# Fitting a minibinder to the loops of an alpha/beta hydrolase

How does a small helical protein grip a surface made mostly of loops, where greasy side chains sit among lysines and bare backbone? Burying the greasy groups is generally favorable, but any polar group cut off from water needs a new partner. That is the problem posed by this site on an alpha/beta hydrolase from Inconstantimicrobium porci.

Every structure and binding outcome here is a computed prediction, and none has been measured.

The target sequence: MKENIAVIFPGIAYTCQERLLIECANKYKTIGYDVVNINFSSVEFDMNKTLQYNFNLTKDIILNQIKDIDFDKYEDVVFLSKSIGTSCAAWLEDYLNINVRQFFLTPIPLCLEYLKNTENVMAMVIGTKDKFIDFKEVESFCQRNNIKCLIFKDVGHSLKYKVDDGETEKLNERVVETVTRRYEV

The starting binder, 67 residues long: SAVEFLKSLTEEEIEELKDVAEKAGVDSDVFADLDPDDPDDVEFLFFLAHEYPEIAEYLQKVMERKQ

Predicted starting complex, target first:
């Protein structure tokens, strides 16, 4: 039986240790996936540079952290990504010239610029109050490309309800279920 | 690091930032829920600094003041 792998790409400050990404990683492990958490702690992000500049700083860090992975050994390769990590995952798929199953949490406009293969995108998740991108643009992109789109009302880029932790747990459960499904069209 | 600095912003520094942002033309409602303990709000501050030189300049001054 071939193994399966999930590579998880964080944001600038939204690390793979955030609750939602931990819950996703734990579910992947439970269903038999190897899990690789990308770590940007060594990246010298610069407030005085462009988002493109800061994204470019992540490339060598990512390549170093995945250098020993032979993706051809795996039956299912998943890229799960959050925020700027969505741009990283989109770029990496094209750079390596591989096909993976992509799940984008709170995609940013830069992600859509790097995305070459919309057929590989299994789902996108966005809140209606996200400040980084108009959720209607994400919805329209998903409709045009036949991509599953989860839209959470009154939720921002953090994918949580600030005053209703029970609803955040329900949101997390729905996201975890979506990104850990092994079957696809 | 820039991320650790942004997480260290106090309520007073955030209120000062709101004033700087308003003078630069940024709608103060953008800052209504800003929480430096929320990683996504930290990323949003990164974005604002990129888009508004006045915000970047203020944040740089605060960072130098804390050292």
């Amino acid at each position: 039986m071939k193994e399966n792998i999930a590579v998880i790409f964080p944001g600038i400050a939204y690390t793979c240790q955030e609750r939602l990404l931990i819950e996703c990683a734990n579910k992947y492990k439970t269903i038999g996936y190897d899990v690789v958490n990308i770590n940007f702690s060594s990246v010298e992000f610069d407030m005085n540079k462009t988002l493109q500049y800061n994204f470019n700083l992540t490339k060598d860090i990512i390549l170093n952290q995945i250098k020993d992975i032979d993706f051809d050994k795996y039956e299912d390769v998943v890229f799960l990504s959050k925020s700027i990590g969505t741009s990283c995952a989109a770029w990496l798929e094209d750079y390596l010239n591989i096909n993976v199953r992509q799940f984008f949490l709170t995609p940013i406009p830069l992600c859509l610029e790097y995305l070459k293969n919309t057929e590989n995108v299994m789902a996108m998740v966005i809140g209606t109050k996200d400040k980084f991108i108009d959720f209607k643009e994400v919805e329209s992109f998903c409709q045009r490309n036949n991509i599953k789109c989860l839209i959470f009302k009154d939720v921002g880029h953090s994918l949580k309800y600030k005053v209703d932790d029970g609803e955040t747990e329900k949101l997390n459960e729905r996201v975890v279920e979506t990104v850990t499904r092994r079957y696809e069209v | 690091s820039a991320v650790e600095f942004l997480k260290s912003l106090t309520e007073e520094e955030i209120e000062e930032l709101k004033d700087v942002a308003e003078k630069a033309g940024v709608d103060s409602d953008v800052f209504a829920d800003l929480d430096p303990d929320d990683p996504d709000d930290v990323e949003f501050l990164f974005f604002l600094a990129h888009e508004y030189p006045e915000i970047a300049e203020y944040l740089q001054k605060v960072m130098e003041r804390k050292q």

The binder lays its third helix across the site, with further contacts from helices 1 and 4 and a loop. Each mutant is built on the best design so far, called the parent, and compared with it.

## 1. What does Asp40Phe + Phe44Trp do?

Result: Predicted affinity is lower, and the parent stays. In helix 3, binder Asp40 forms a salt bridge with target Lys82 and a hydrogen bond to the Ser158 backbone, while binder Phe44 rests against target Lys131 and Phe132. The mutant cannot be placed reliably on the target. Crowding by the larger rings is plausible, but neither mutation can be singled out.

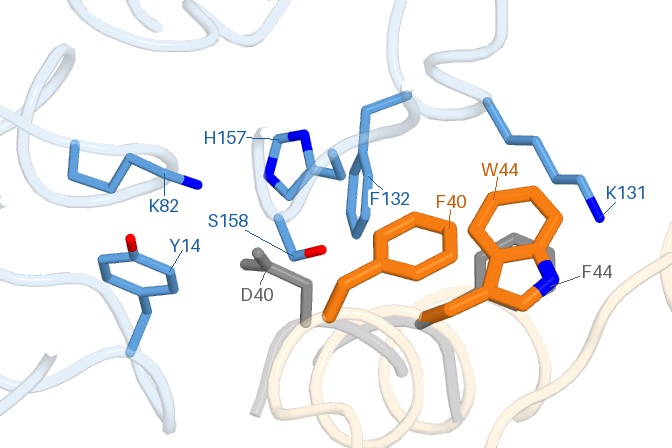
Asp40Phe + Phe44Trp near target Lys82, Lys131, Phe132 and Ser158, with old side chains gray, new ones orange and target residues blue. In every panel, a dashed line is a polar contact in that particular model; a bond that most other predictions lack is treated as absent in the text.

## 2. How does Leu6Ile + Val42Tyr fare?

Result: The pair has far lower predicted affinity and is dropped. Binder Leu6, in helix 1, touches target Met47, and binder Val42, in helix 3, meets target Ala13. No convincing bound arrangement emerges for the mutant. Tyrosine may be too large for valine's spot, or isoleucine's branching may disturb helix 1.

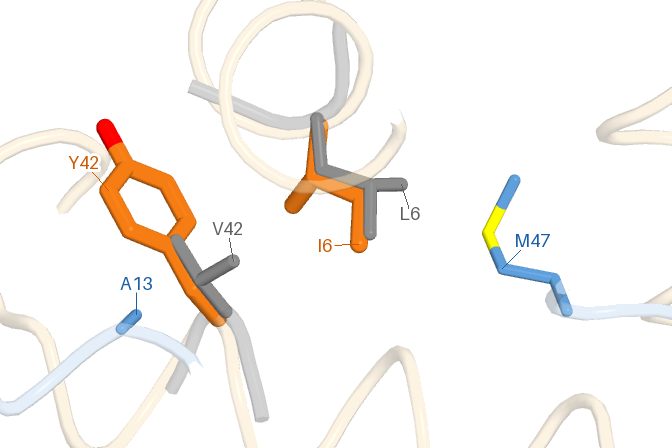
Leu6Ile + Val42Tyr with target Ala13 and Met47.

## 3. What about Val42Met?

Result: Predicted affinity is lower, so valine stays. The binder's methionine fails to keep valine's contact with target Ala13 and finds no lasting replacement. Both side chains are hydrophobic, which suggests that compact shape matters here.

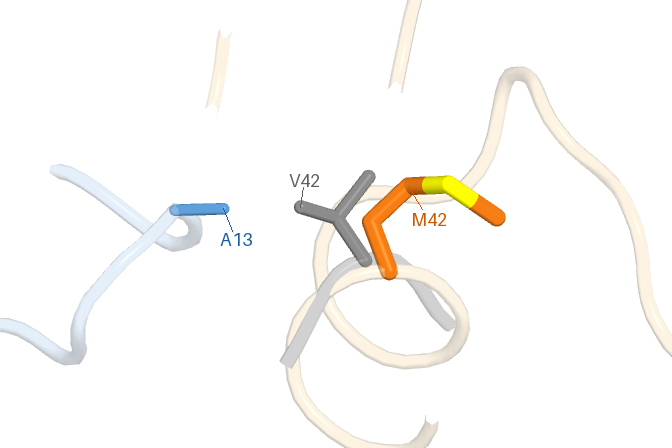
Val42Met beside target Ala13.

## 4. What happens with Glu43Asp?

Result: Predicted affinity is higher, and this mutant becomes the parent. Binder Glu43, in helix 3, hydrogen-bonds to target Ser83 and the backbone of Ile12 and Ala13. Aspartate gives up Ser83 and a contact with target Gly11, but keeps those backbone bonds and adds one to target Tyr14. Backbone NH groups are natural partners for a carboxylate, and the shorter side chain probably positions it better along this loop.

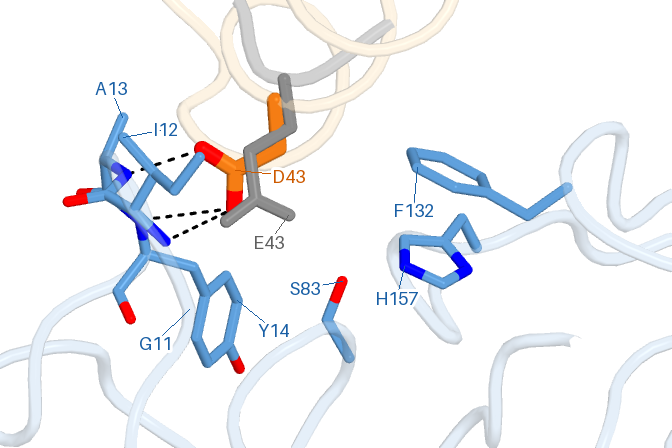
Glu43Asp among target Gly11, Ile12, Ala13, Tyr14 and Ser83.

## 5. Where does Phe46Glu + Ala49Gly lead?

Result: To far lower predicted affinity, leaving the parent in place. In helix 3, binder Phe46 nestles against target Ile12, Phe45 and Met47, and binder Ala49 also touches that methionine. The mutant has no dependable modelled position. Glutamate brings charge to a greasy patch and glycine tends to loosen helices, so either could be responsible.

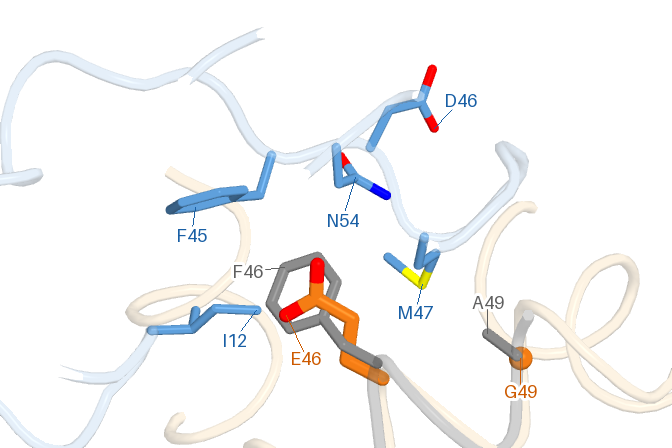
Phe46Glu + Ala49Gly with target Ile12, Phe45 and Met47.

## 6. What is the effect of Leu6Phe?

Result: Predicted affinity is much lower, and leucine is retained. The parent's Leu6 only grazes target Met47, whereas phenylalanine sits against it. Elsewhere the binder gains contacts with target Asn54 and Lys49, but its Asp43 loses the bond to target Tyr14 and its Ala49 leaves target Met47. The ring may be shifting the whole binder, buying local contact at the expense of overall fit.

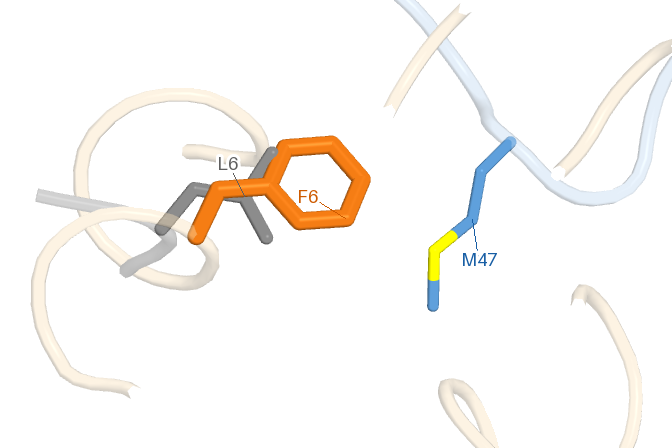
Leu6Phe next to target Met47.

## 7. How does Ala32Glu + Phe44Tyr compare?

Result: Predicted affinity is about the same, and the parent stays. Binder Ala32, in the loop, makes a backbone hydrogen bond to target Lys131, while glutamate holds no consistent contact. Binder Tyr44 meets target Lys131 and Phe132 just as phenylalanine does, so there appears to be room for the hydroxyl.

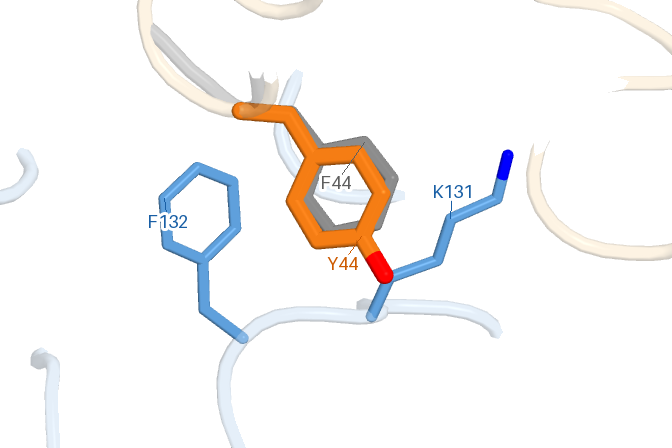
Phe44Tyr with target Lys131 and Phe132.

## 8. What comes of His50Thr + Glu51His?

Result: Predicted affinity is far higher, and both mutations carry forward. Late in helix 3, the binder's new threonine keeps histidine's contacts with target Thr50 and Leu51 and adds Lys49. Binder His51 reaches target Leu51, where glutamate had no stable partner. Binder Phe46 also picks up target Asn54, and binder Phe47 picks up target Leu51. This end of the helix seems to settle more snugly, though the credit cannot be divided between the mutations.

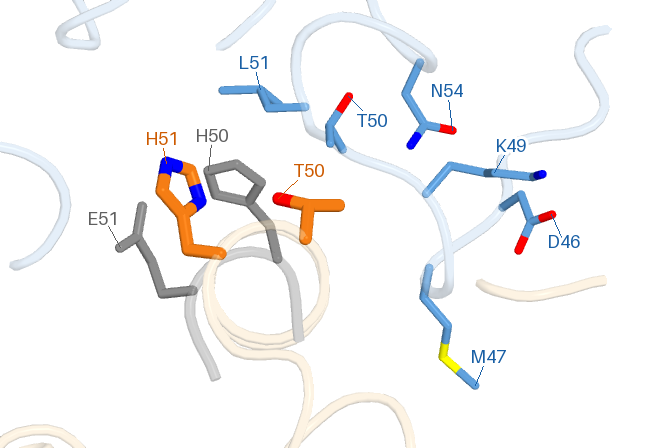
His50Thr + Glu51His near target Lys49, Thr50, Leu51 and Asn54.

## 9. What does Ala2Val + Phe47Tyr do?

Result: With higher predicted affinity, this pair becomes the parent. Binder Ala2, in helix 1, merely brushes target Phe45, while valine lies against both Phe45 and Met47. In helix 3, binder Tyr47 keeps the old ring's contacts with target Leu51 and Phe132. Valine's extra hydrophobic surface is a plausible explanation, but neither mutation is tested alone.

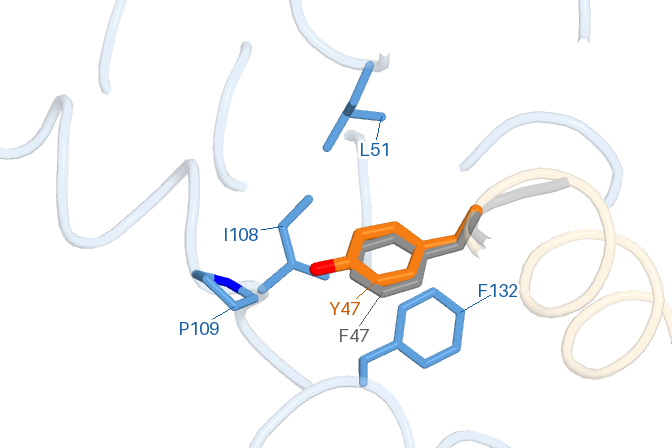
Phe47Tyr among target Leu51, Ile108, Pro109 and Phe132.

## 10. How about Phe5Met + Asp38Phe?

Result: Predicted affinity comes out lower, and neither mutation is kept. Binder position 5, in helix 1, touches target Met47 with either side chain. In the loop, binder Asp38 trades its salt bridge with target Lys160 for a phenylalanine contact with target Lys162. Binder Ala49 also loses target Met47. The missing charge pair may matter, as may altered packing around that methionine.

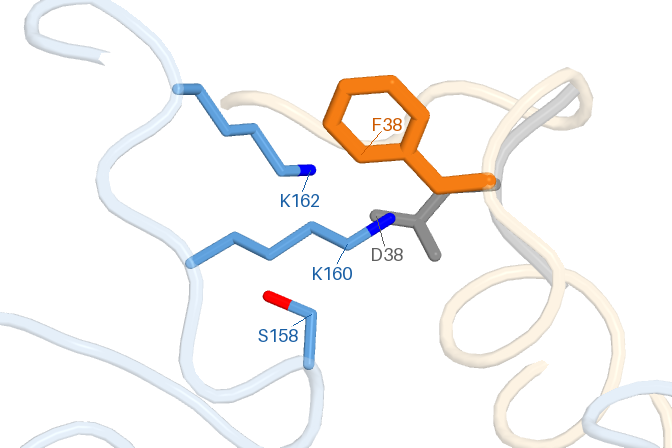
Asp38Phe near target Ser158, Lys160 and Lys162.

## 11. What happens with Phe44Ala?

Result: The mutant's predicted affinity is lower, so phenylalanine remains. Alanine still touches target Phe132 but no longer reaches Lys131. Target Met47 gains contact with binder Thr50 while losing binder Ala49 and Met63. A ring at binder position 44 probably helps seat the helix by covering the lysine's hydrocarbon stem.

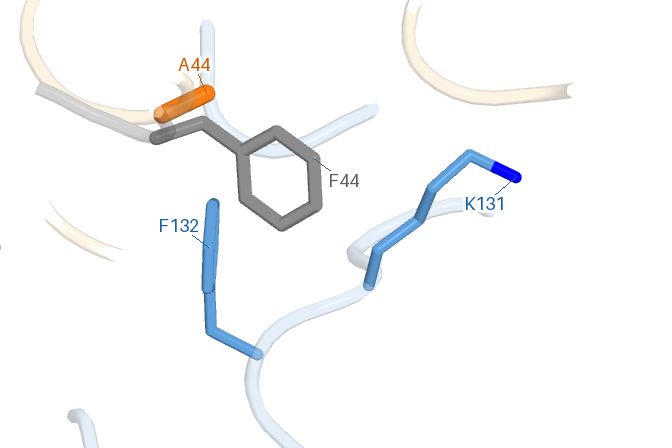
Phe44Ala beside target Lys131 and Phe132.

## 12. How does Asp40Ser + Glu57Met fare?

Result: Predicted affinity is essentially unchanged, and the parent stands. Binder Ser40 stays against target His157 and Ser158 but loses Tyr14 and the Lys82 salt bridge. Binder position 57, in helix 4, skims target Asn48 either way, and binder Ala32 regains its backbone bond to target Lys131. The salt bridge looks dispensable, perhaps because it barely repays the cost of stripping water from its charges.

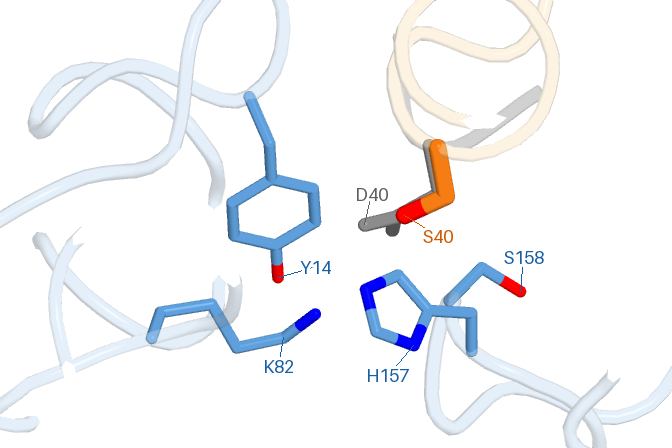
Asp40Ser with target Tyr14, Lys82, His157 and Ser158.

## 13. What follows from Phe46Arg + Leu59Lys?

Result: Far lower predicted affinity rules out this pair. The parent's Phe46 contacts target Ile12, Phe45, Asp46, Met47 and Asn54, and its Leu59, in helix 4, leans on the same methionine. The mutant's placement is too uncertain to read contacts from. Positive charges likely suit this largely nonpolar patch poorly, though their separate effects are unknown.

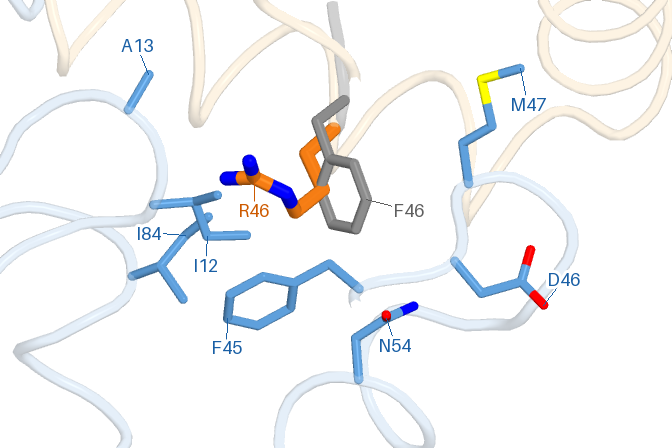
Phe46Arg, overlaid on the parent's pose, with target Ile12, Phe45, Met47 and Asn54.

## 14. What is the effect of Pro39Ala?

Result: Predicted affinity holds roughly level, and proline stays. At the start of the binder's helix 3, alanine preserves the contacts with target Ala13 and Tyr14 and loses Glu18. Neither that contact nor proline's rigid ring appears essential.

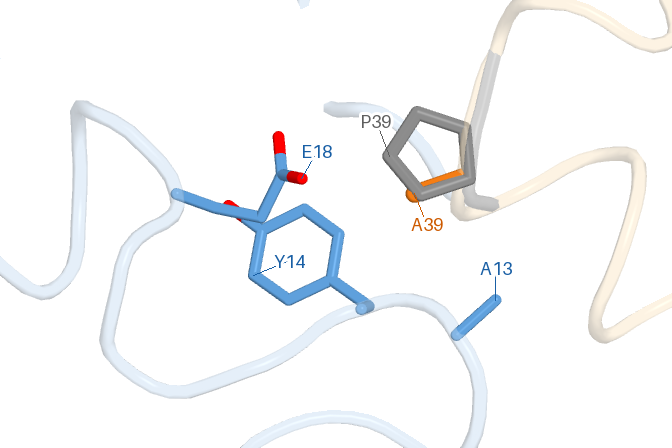
Pro39Ala near target Ala13, Tyr14 and Glu18.

## 15. What about Asp40Asn + Gln60Arg?

Result: There is little change in predicted affinity, so the parent is kept. Binder Asn40 retains aspartate's neighbors and replaces the salt bridge to target Lys82 with a hydrogen bond. In helix 4, binder Arg60 touches target Asn48 without glutamine's hydrogen bond. Again, a small neutral polar residue seems sufficient at binder position 40.

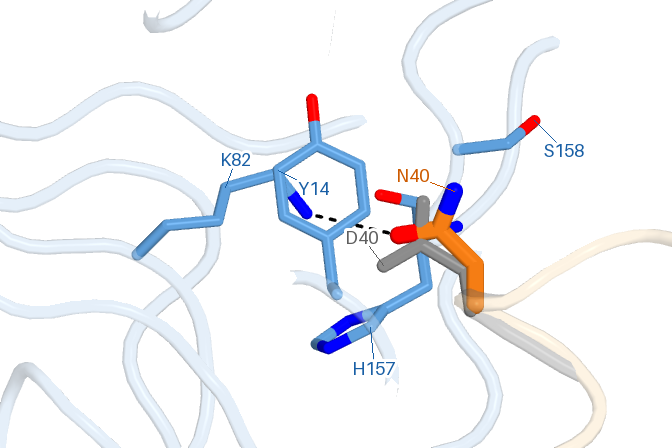
Asp40Asn with target Tyr14, Lys82, His157 and Ser158.

## What this target wants from a binder

The best design is mutant 9, which carries Ala2Val + Glu43Asp + Phe47Tyr + His50Thr + Glu51His. Its interface is confidently modelled, and its predicted affinity is far higher than that of the starting binder.

Its sequence: SVVEFLKSLTEEEIEELKDVAEKAGVDSDVFADLDPDDPDDVDFLFYLATHYPEIAEYLQKVMERKQ

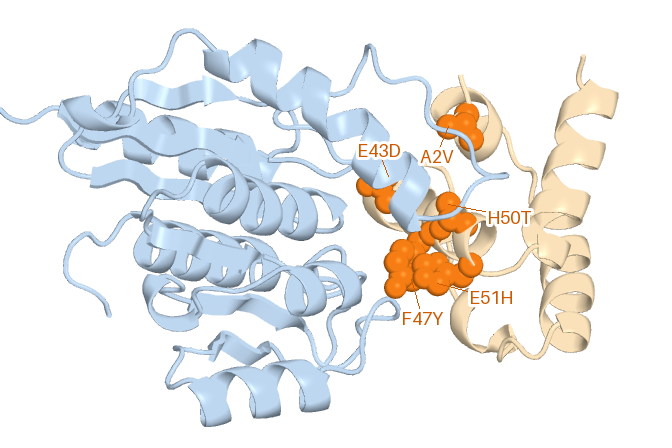
The final complex, with the target pale blue, the binder pale orange and side chains that differ from the start as orange spheres.

The predictions favor an interface carried by helix 3. On the binder, that means aspartate at 43 for the backbone of target Ile12 to Tyr14, compact valine at 42, and phenylalanine at 46 for the hydrophobic patch. Phenylalanine or tyrosine suits binder positions 44 and 47 beside target Phe132, and the binder's Thr50 and His51 are favored as a pair against target Leu51. Around target Met47, the favored design offers nonpolar side chains at positions 2, 5, 49 and 59.

Binder position 39 tolerates alanine, and 40 appears to accept small polar residues with or without charge. The predictions argue against extra bulk at binder positions 6 and 42 and against removing the ring at 44. Paired mutations also caution against larger rings at 40 and 44, charges at 46 and 59, and giving up the acid at 38.